Client: My target is a DUF596 domain-containing protein. Where does my antibody Fv sit on it?

Target: MISEERYKFIVTHARGMALDVIWLYLEDDSCSYSDRQNKFLWILKRMLDARIISLAKNGSILDKPADAIINDFKKSFPEQDENVNNGMWFFLDSCPTGIGWNMPDGSIDWA

Starting design: VH: QITLKESGPTLVKPTQTLTLTCTFSGFSLSRSKMGVSWIRQPPGKALEWLASIYLLDRKFYNPSLKSRLTVTKDTSKNQVVLTMTNMDPVDTATYYCARGYRPSLDYWGQGTLVTVSS VL: DIQMTQSPSSLSTSVGDRVTITCRASQDVNTFFAWYQQKPGKAPKLLIYDAKKLQSGVASRFSGSGSGTDFTFTISSLQPEDVATYFCQQLKKNLQTFGQGTKLEIK

A model of the two together, with the target as the first chain:
């Protein structure tokens, strides 16, 4: 669980960037790998629900409810923290999605 | 077009500190997937990784050389600087900077030969 | 530290031959692994990333396979321009380790 103030800070500073930046910001907010995964997914779901972001795989925006996307993501995390490899895992095919930032004009800024 | 170029002295005396600058263009360290690594290669020998720097000022050093190395960046100038203390003739090598993109080094500078000799 | 054992250290073979080079990591590196080509007097060139993915602009005769600790690099049909030294690299745990290299020559 992170504060409203910390959530807004992370969203502001991660805007326009890939998923690994959100993960990196959570290092000091988290007491374990499992805790960090839960906080990451919580932030991701909140941004999806607020329509701040879109998630895509292989060039296609995911056509699923936010809860289904988050559940798929939860299952996809490597079993060991060392295999997230300081965020490099987010660029591998085994990561279920990439991130785009929704713009006021309706376009998407894909990271 | 993505380029990197190493600059600094080509001759250094034993015990002196080496300072090398990597000047790059065509990419930015303000994006998380990009980093700059320093690698050296003694003549006729294998590549040896020295240090890397990424977004959020994340720095990583070769453990066997960590006490001698410092890597810093100036994002406004698109530069990364490597400092290596207490140089010795065994440190004579070609020094490369390279871009870290994905788990790989996809663009390399031409390298600069640094000779450590009296 | 993760040690990389690359073999063979040198190889001499004929144009058109299949070439195989191997690397073994002392610990599981998943697919955080790459292969490079280095010609005399030049910087290394990335050929294969993520253990098996071909870098853009690299000829299709080059390939990589493996995950974990055992990795293989293959040239399906050796060409004269492939004379070079080849290096493997692991990139796990924010540490980078290169193999000692394989010097490839043509008979």
């Amino acid at each position: 669980m992170i504060s409203e103030e910390r959530y807004k800070f992370i969203v502001t500073h991660a805007r326009g960037m890939a998923l690994d930046v959100i993960w990196l910001y959570l290092e000091d907010d988290s007491c374990s790998y499992s805790d960090r995964q839960n906080k990451f997914l919580w932030i991701l779901k909140r941004m999806l629900d607020a329509r701040i972001i879109s998630l895509a795989k292989n060039g296609s925006i995911l056509d699923k409810p936010a809860d289904a996307i988050i559940n798929d993501f939860k299952k996809s995390f490597p079993e060991q923290d060392e295999n997230v490899n300081n965020g490099m895992w987010f660029f591998l095919d085994s990561c279920p999605t990439g991130i785009g930032w929704n713009m006021p004009d309706g376009s998407i800024d894909w990271a | 077009q993505i380029t990197l170029k190493e600059s600094g002295p080509t001759l250094v005396k034993p015990t002196q500190t080496l300072t090398l600058t990597c000047t790059f263009s065509g990419f930015s360290l303000s994006r998380s997937k990009m980093g700059v690594s320093w690698i050296r290669q003694p003549p006729g020998k294998a590549l040896e990784w020295l240090a890397s720097i990424y977004l959020l000022d994340r720095k990583f050093y070769n453990p066997s050389l960590k006490s001698r190395l410092t890597v810093t960046k100036d994002t406004s100038k698109n530069q990364v600087v490597l400092t290596m203390t207490n140089m010795d003739p065994v440190d004579t090598a070609t020094y490369y900077c390279a871009r870290g993109y994905r788990p790989s080094l996809d663009y390399w500078g031409q390298g600069t030969l640094v000779t450590v000799s009296s | 530290d993760i040690q990389m054992t690359q073999s063979p250290s040198s190889l001499s073979t004929s144009v058109g031959d299949r070439v195989t080079i191997t690397c073994r990591a002392s610990q599981d590196v998943n697919t955080f692994f790459a292969w490079y080509q280095q010609k005399p007097g030049k910087a290394p060139k990335l050929l294969i990333y993520d253990a098996k993915k071909l870098q853009s602009g690299v000829a299709s005769r080059f390939s990589g396979s493996g995950s974990g600790t055992d990795f293989t690099f293959t040239i399906s049909s050796l060409q004269p321009e492939d004379v070079a030294t080849y290096f493997c690299q692991q990139l796990k745990k924010n540490l980078q380790t290169f193999g000692q290299g394989t010097k490839l020559e043509i008979k």

Consultant: It covers two stretches of helix and loop, roughly target Gly16 to Glu27 and Glu82 to Ser94, which mix acidic, amide and hydrophobic side chains. Numbering is sequential along each chain, not by an antibody scheme. All structures and binding outcomes here are computed, and none has been measured.

Client: Is asparagine in place of heavy-chain Arg58 favourable for binding?

Consultant: No, it is predicted to be strongly unfavourable. This CDR-H2 arginine lies against target Leu24, forms a salt bridge with Glu27 and hydrogen-bonds to Asn86. The shorter, neutral asparagine probably cannot do all that, though this candidate's pose is too uncertain to describe. Arginine stays.

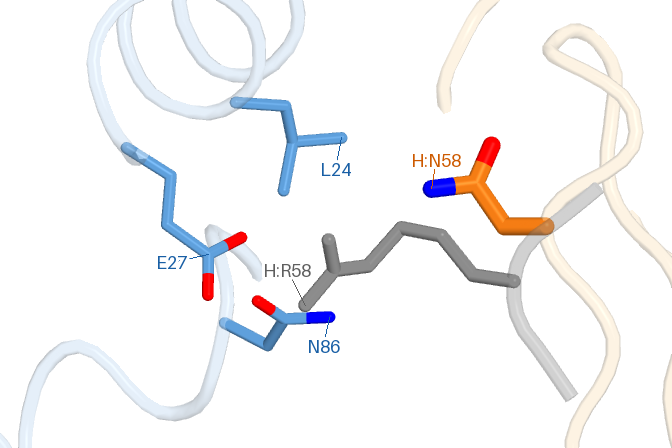
Asparagine (orange) in place of heavy-chain Arg58 (gray), with target Leu24, Glu27 and Asn86 (blue). Throughout, dashed lines are the polar contacts of just the one model drawn; the description keeps to bonds found in a majority of the models.

Client: Does binding survive tyrosine in place of heavy-chain Lys33?

Consultant: Yes, predicted binding is about the same. In CDR-H1, tyrosine keeps lysine's contact with target Phe91 and adds Asp20, while heavy-chain Tyr54 loses target Met88. These changes may cancel, and the substitution is not kept.

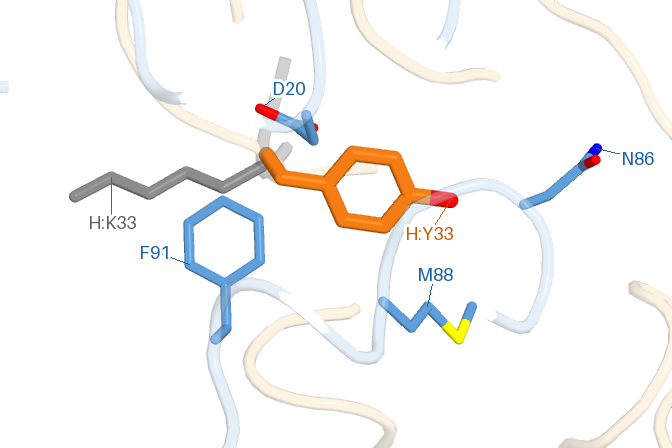
Tyrosine in place of heavy-chain Lys33, with target Asp20, Met88 and Phe91.

Client: Does methionine in place of light-chain Lys92 reduce binding?

Consultant: No, it increases predicted binding. The CDR-L3 lysine makes a salt bridge with target Glu82 and a hydrogen bond to Asn83, whereas methionine simply rests against both. Those polar bonds may not repay the cost of stripping water from a charge. This becomes the working design.

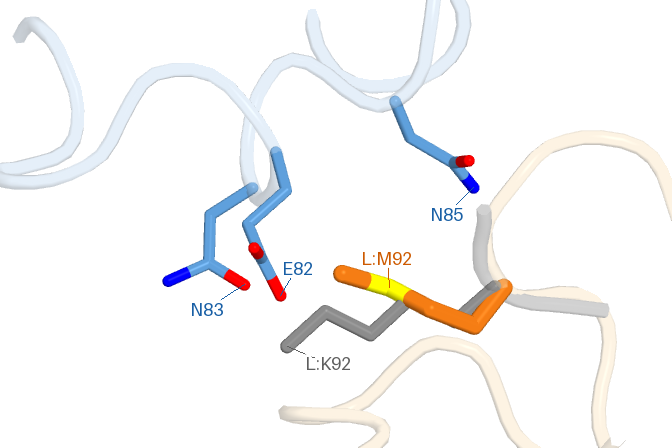
Methionine in place of light-chain Lys92, with target Glu82, Asn83 and Asn85.

Client: Is glycine in place of heavy-chain Lys33 a gain, a loss or neutral?

Consultant: A predicted gain, and it is kept. Lysine touches target Phe91 and hydrogen-bonds to the Ala111 backbone, while glycine only grazes Asp20 and Phe91. Reduced contact doesn't explain an improvement; perhaps the loop benefits from extra room or backbone freedom.

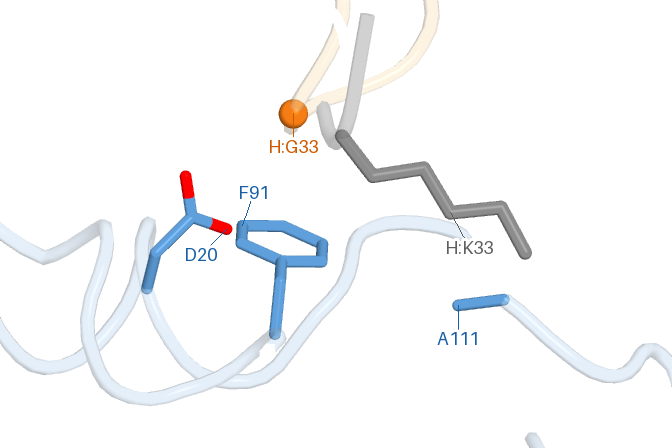
Glycine in place of heavy-chain Lys33, with target Asp20, Phe91 and Ala111.

Client: Say whether leucine in place of heavy-chain Arg102 raises binding.

Consultant: It doesn't; computed binding is flat. In CDR-H3, leucine settles against target Phe91, which arginine hardly reaches. However, heavy-chain Tyr54 and Pro103 lose target Met88, and light-chain Phe32 loses target Trp89, plausibly offsetting that. Arginine stays.

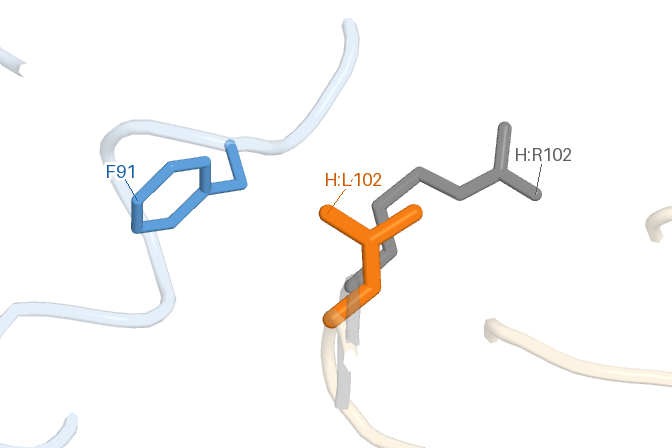
Leucine in place of heavy-chain Arg102, with target Phe91.

Client: Is it favourable to combine lysine in place of Arg31, histidine in place of Tyr54 and isoleucine in place of Leu56, all heavy-chain?

Consultant: No, the set is predicted to be unfavourable and is dropped. In CDR-H2, histidine loses tyrosine's contact with target Met88, while isoleucine keeps Leu24 and adds Tyr25. In CDR-H1, arginine skims target Gly16, Met17 and Trp110, and lysine only Gly16. Losing the tyrosine may matter, but this candidate cannot separate the three.

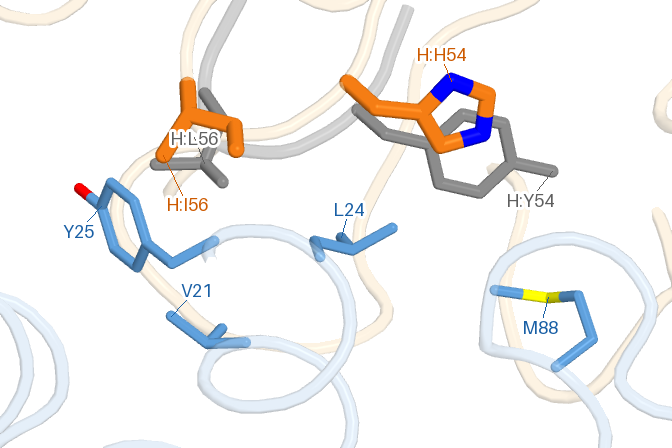
Isoleucine and histidine in place of heavy-chain Leu56 and Tyr54, with target Leu24, Tyr25 and Met88.

Client: Does binding survive asparagine in place of heavy-chain Ser30?

Consultant: Yes, it is modelled as intact. Either CDR-H1 residue merely brushes target Met17. New contacts elsewhere, with target Ala18 and Asn83, bring no clear benefit, so serine stays.

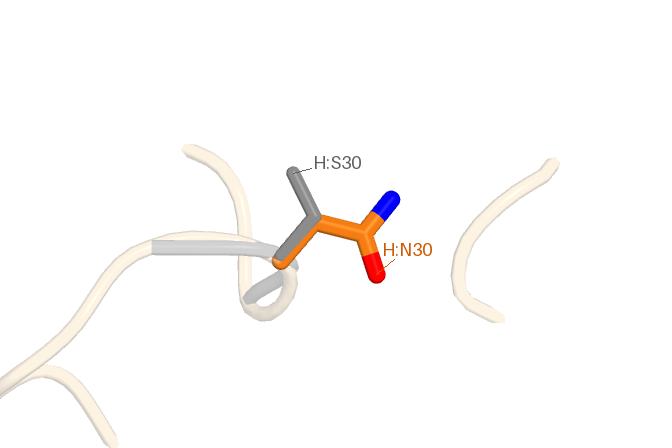
Asparagine in place of heavy-chain Ser30, with no target residue near enough to draw.

Client: Does lysine back in place of light-chain Met92 reduce binding?

Consultant: Yes, it reduces predicted binding. Lysine regains the salt bridge with target Glu82 but gives up methionine's contact with Asn83, and light-chain Phe32 loses target Met88. Neutral packing again seems to suit this spot better than charge pairing. Methionine stays.

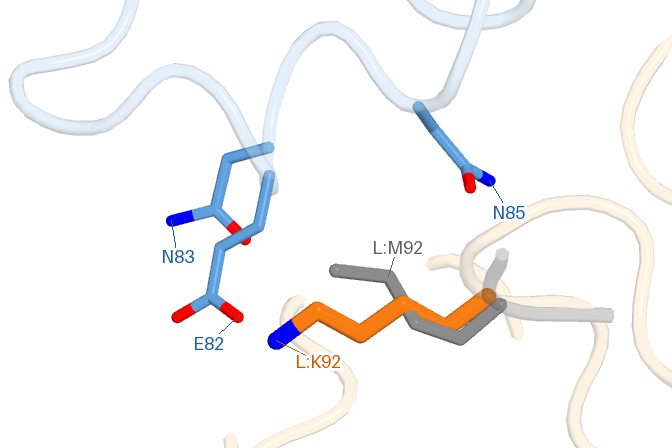
Lysine in place of light-chain Met92, with target Glu82, Asn83 and Asn85.

Client: Label aspartate in place of heavy-chain Gly33 as gain, loss or neutral.

Consultant: A predicted loss, so glycine stays. Aspartate meets target Phe91 more fully, but heavy-chain Ser32 loses its hydrogen bond to the target's Ala18 backbone, and heavy-chain Pro103 loses target Met88. A side chain may disturb the loop, and an acid near target Asp20 could add repulsion.

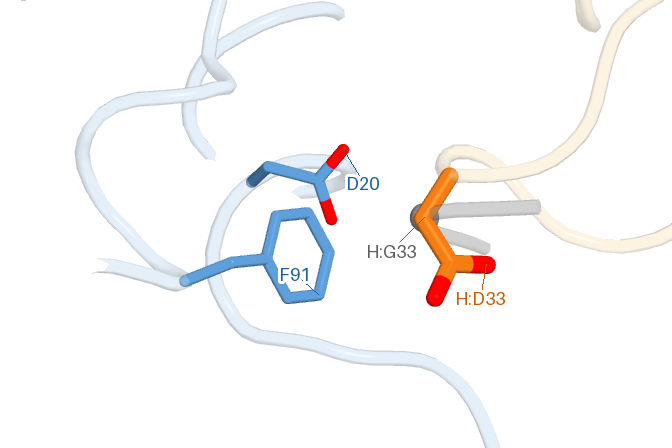
Aspartate in place of heavy-chain Gly33, with target Asp20 and Phe91.

Client: Does tryptophan in place of heavy-chain Gly35 raise binding?

Consultant: It does in the prediction, and it joins the working design. This CDR-H1 glycine has no stable target contact, whereas tryptophan reaches Met88. Heavy-chain Tyr54 trades target Met88 for a hydrogen bond to Asp20, and heavy-chain Leu55 and Leu56 pick up target Val21 and Tyr25, although contacts with target Trp89 and Asp93 go. The benefit could come from the ring or from shifted neighbours.

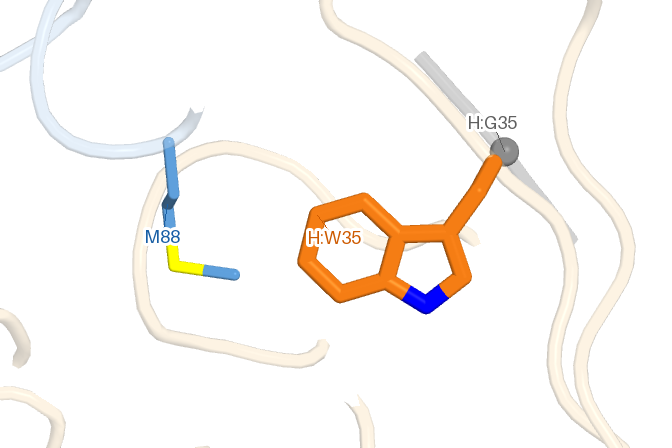
Tryptophan in place of heavy-chain Gly35, with target Met88.

Client: Take valine in place of heavy-chain Pro103, leucine in place of light-chain Lys93 and glutamine in place of light-chain Leu95. Is that favourable?

Consultant: Yes, it is predicted to be favourable, and all three carry forward. In CDR-L3, leucine keeps the backbone hydrogen bond to target Asn85 and exchanges Glu82 for Met88, a natural hydrophobic partner. In CDR-H3, valine retains proline's contact with target Met88 but not Leu92. Neither residue at light-chain 95 steadily touches the target. Better enclosure of Met88 may help, but no single substitution can take the credit.

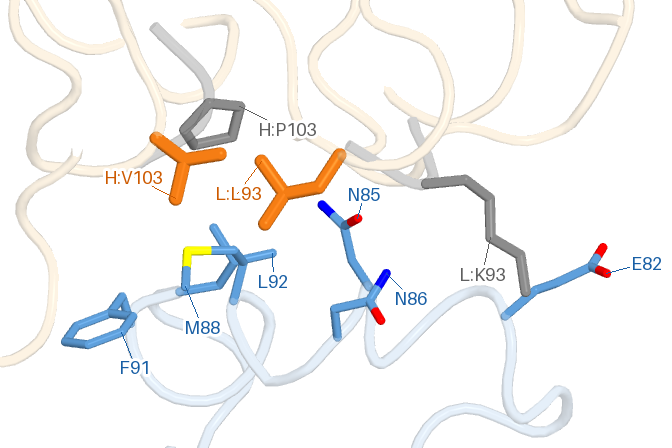
Leucine in place of light-chain Lys93 and valine in place of heavy-chain Pro103, with target Glu82, Asn85, Met88 and Leu92.

Client: Does binding survive serine in place of heavy-chain Gly33 intact?

Consultant: No, it is expected to weaken. Serine leans on target Phe91, which glycine only skims, but light-chain Asn94 loses its hydrogen bond to target Asn86. Even a small, neutral side chain seems costly, so charge alone is unlikely to explain the preference. Glycine stays.

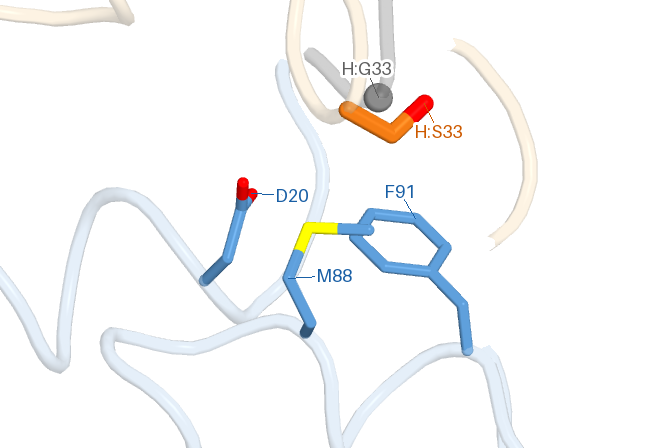
Serine in place of heavy-chain Gly33, with target Asp20, Met88 and Phe91.

Client: Does tyrosine in place of heavy-chain Ser30 reduce binding?

Consultant: No, predicted binding holds, though heavy-chain Arg58 loses its bond to target Asn86. Like serine, the large ring scarcely reaches target Met17, suggesting a tolerant position at the rim. The working design is unchanged.

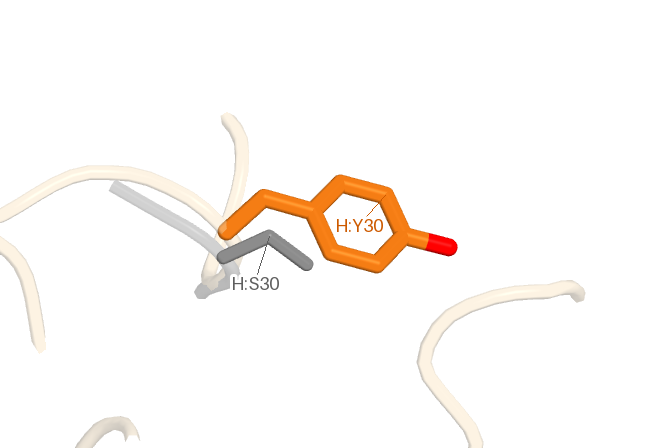
Tyrosine in place of heavy-chain Ser30, with no target residue near enough to draw.

Client: Is aspartate in place of heavy-chain Tyr54 a gain, a loss or neutral?

Consultant: A computed loss. Tyrosine hydrogen-bonds to target Asp20 and lies against Met88, while aspartate makes no lasting contact. Other binder residues also lose contacts with target Val21, Glu27 and Met88. Aspartate is probably too short, and poorly matched to an acidic neighbour. Tyrosine stays.

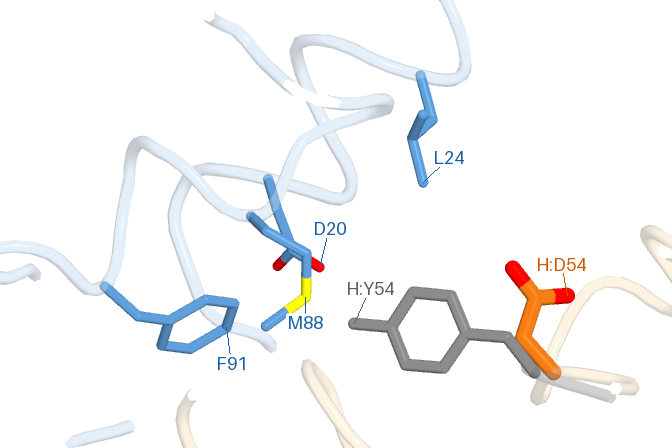
Aspartate in place of heavy-chain Tyr54, with target Asp20, Leu24, Met88 and Phe91.

Client: Say whether aspartate in place of light-chain Asn30 raises binding.

Consultant: It doesn't; modelled binding is flat. The CDR-L1 asparagine grazes target Trp89, Leu92 and Ser94, and aspartate grazes Asn83, Trp89 and Leu92. The charge probably remains in water. Asparagine stays.

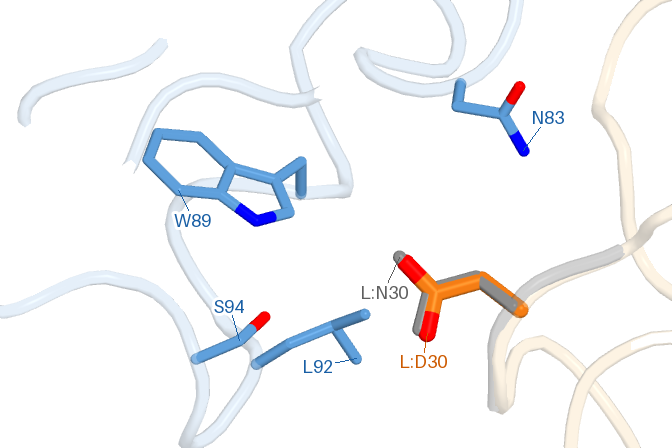
Aspartate in place of light-chain Asn30, with target Asn83, Trp89, Leu92 and Ser94.

Client: Is alanine in place of heavy-chain Trp35 favourable?

Consultant: It is predicted to be neutral. In the working design, tryptophan now only brushes target Met88, and alanine has no stable contact. Heavy-chain Tyr54 and Leu55 lose contacts, while heavy-chain Arg102 gains target Phe91. Tryptophan stays, but its earlier benefit may owe more to replacing a flexible glycine than to the ring.

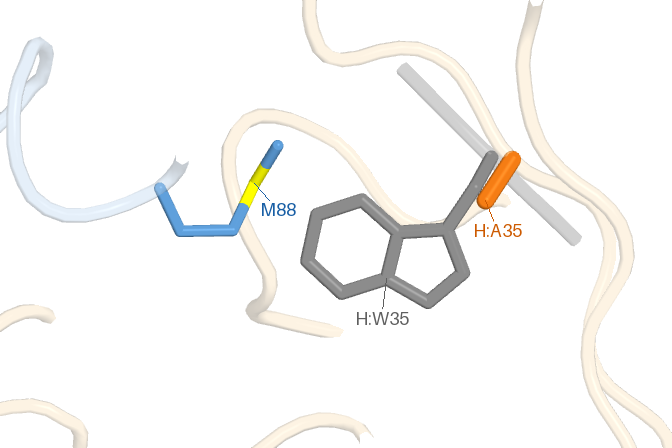
Alanine in place of heavy-chain Trp35, with target Met88.

Client: Which candidate is best overall?

Consultant: The one with heavy-chain Gly33, Trp35 and Val103 and light-chain Met92, Leu93 and Gln95. Its predicted binding is far better than the start's, and its interface is confidently modelled.

Final design: VH: QITLKESGPTLVKPTQTLTLTCTFSGFSLSRSGMWVSWIRQPPGKALEWLASIYLLDRKFYNPSLKSRLTVTKDTSKNQVVLTMTNMDPVDTATYYCARGYRVSLDYWGQGTLVTVSS VL: DIQMTQSPSSLSTSVGDRVTITCRASQDVNTFFAWYQQKPGKAPKLLIYDAKKLQSGVASRFSGSGSGTDFTFTISSLQPEDVATYFCQQLMLNQQTFGQGTKLEIK

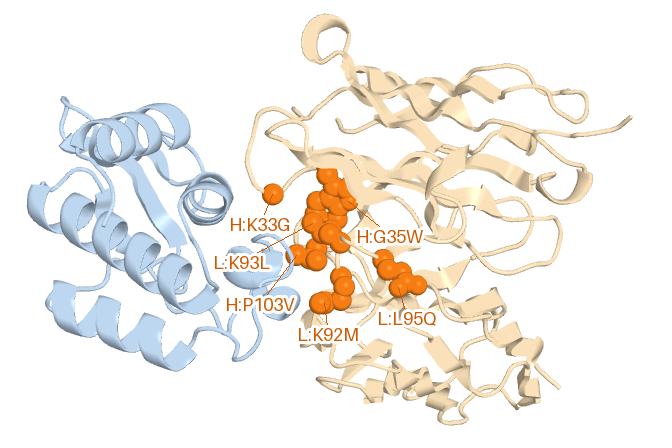
The final complex, with the target pale blue, the binder pale orange and side chains that differ from the start as orange spheres.

Client: What does this target want from a binder?

Consultant: The predictions favour a long, positive side chain at heavy-chain 58, spanning target Leu24, Glu27 and Asn86, and tyrosine at heavy-chain 54, linking target Asp20 and Met88. They prefer glycine at heavy-chain 33, methionine over lysine at light-chain 92, and apparently something larger than glycine at heavy-chain 35.

Hydrophobic cover for target Met88 also seems favoured, supplied by heavy-chain Val103 and light-chain Phe32 and Leu93. Heavy-chain Leu55 and Leu56 cover target Val21, Leu24 and Tyr25. Polar links join heavy-chain Ser32 to target Asp20, the CDR-L3 backbone to target Asn85, and light-chain Lys53 to target Asp93. None of these supporting positions is varied alone.

The predictions argue against short polar replacements at heavy-chain 54 and 58, side chains at heavy-chain 33, and assuming that an acidic target rewards every salt bridge. Position 30 of either chain appears to offer little.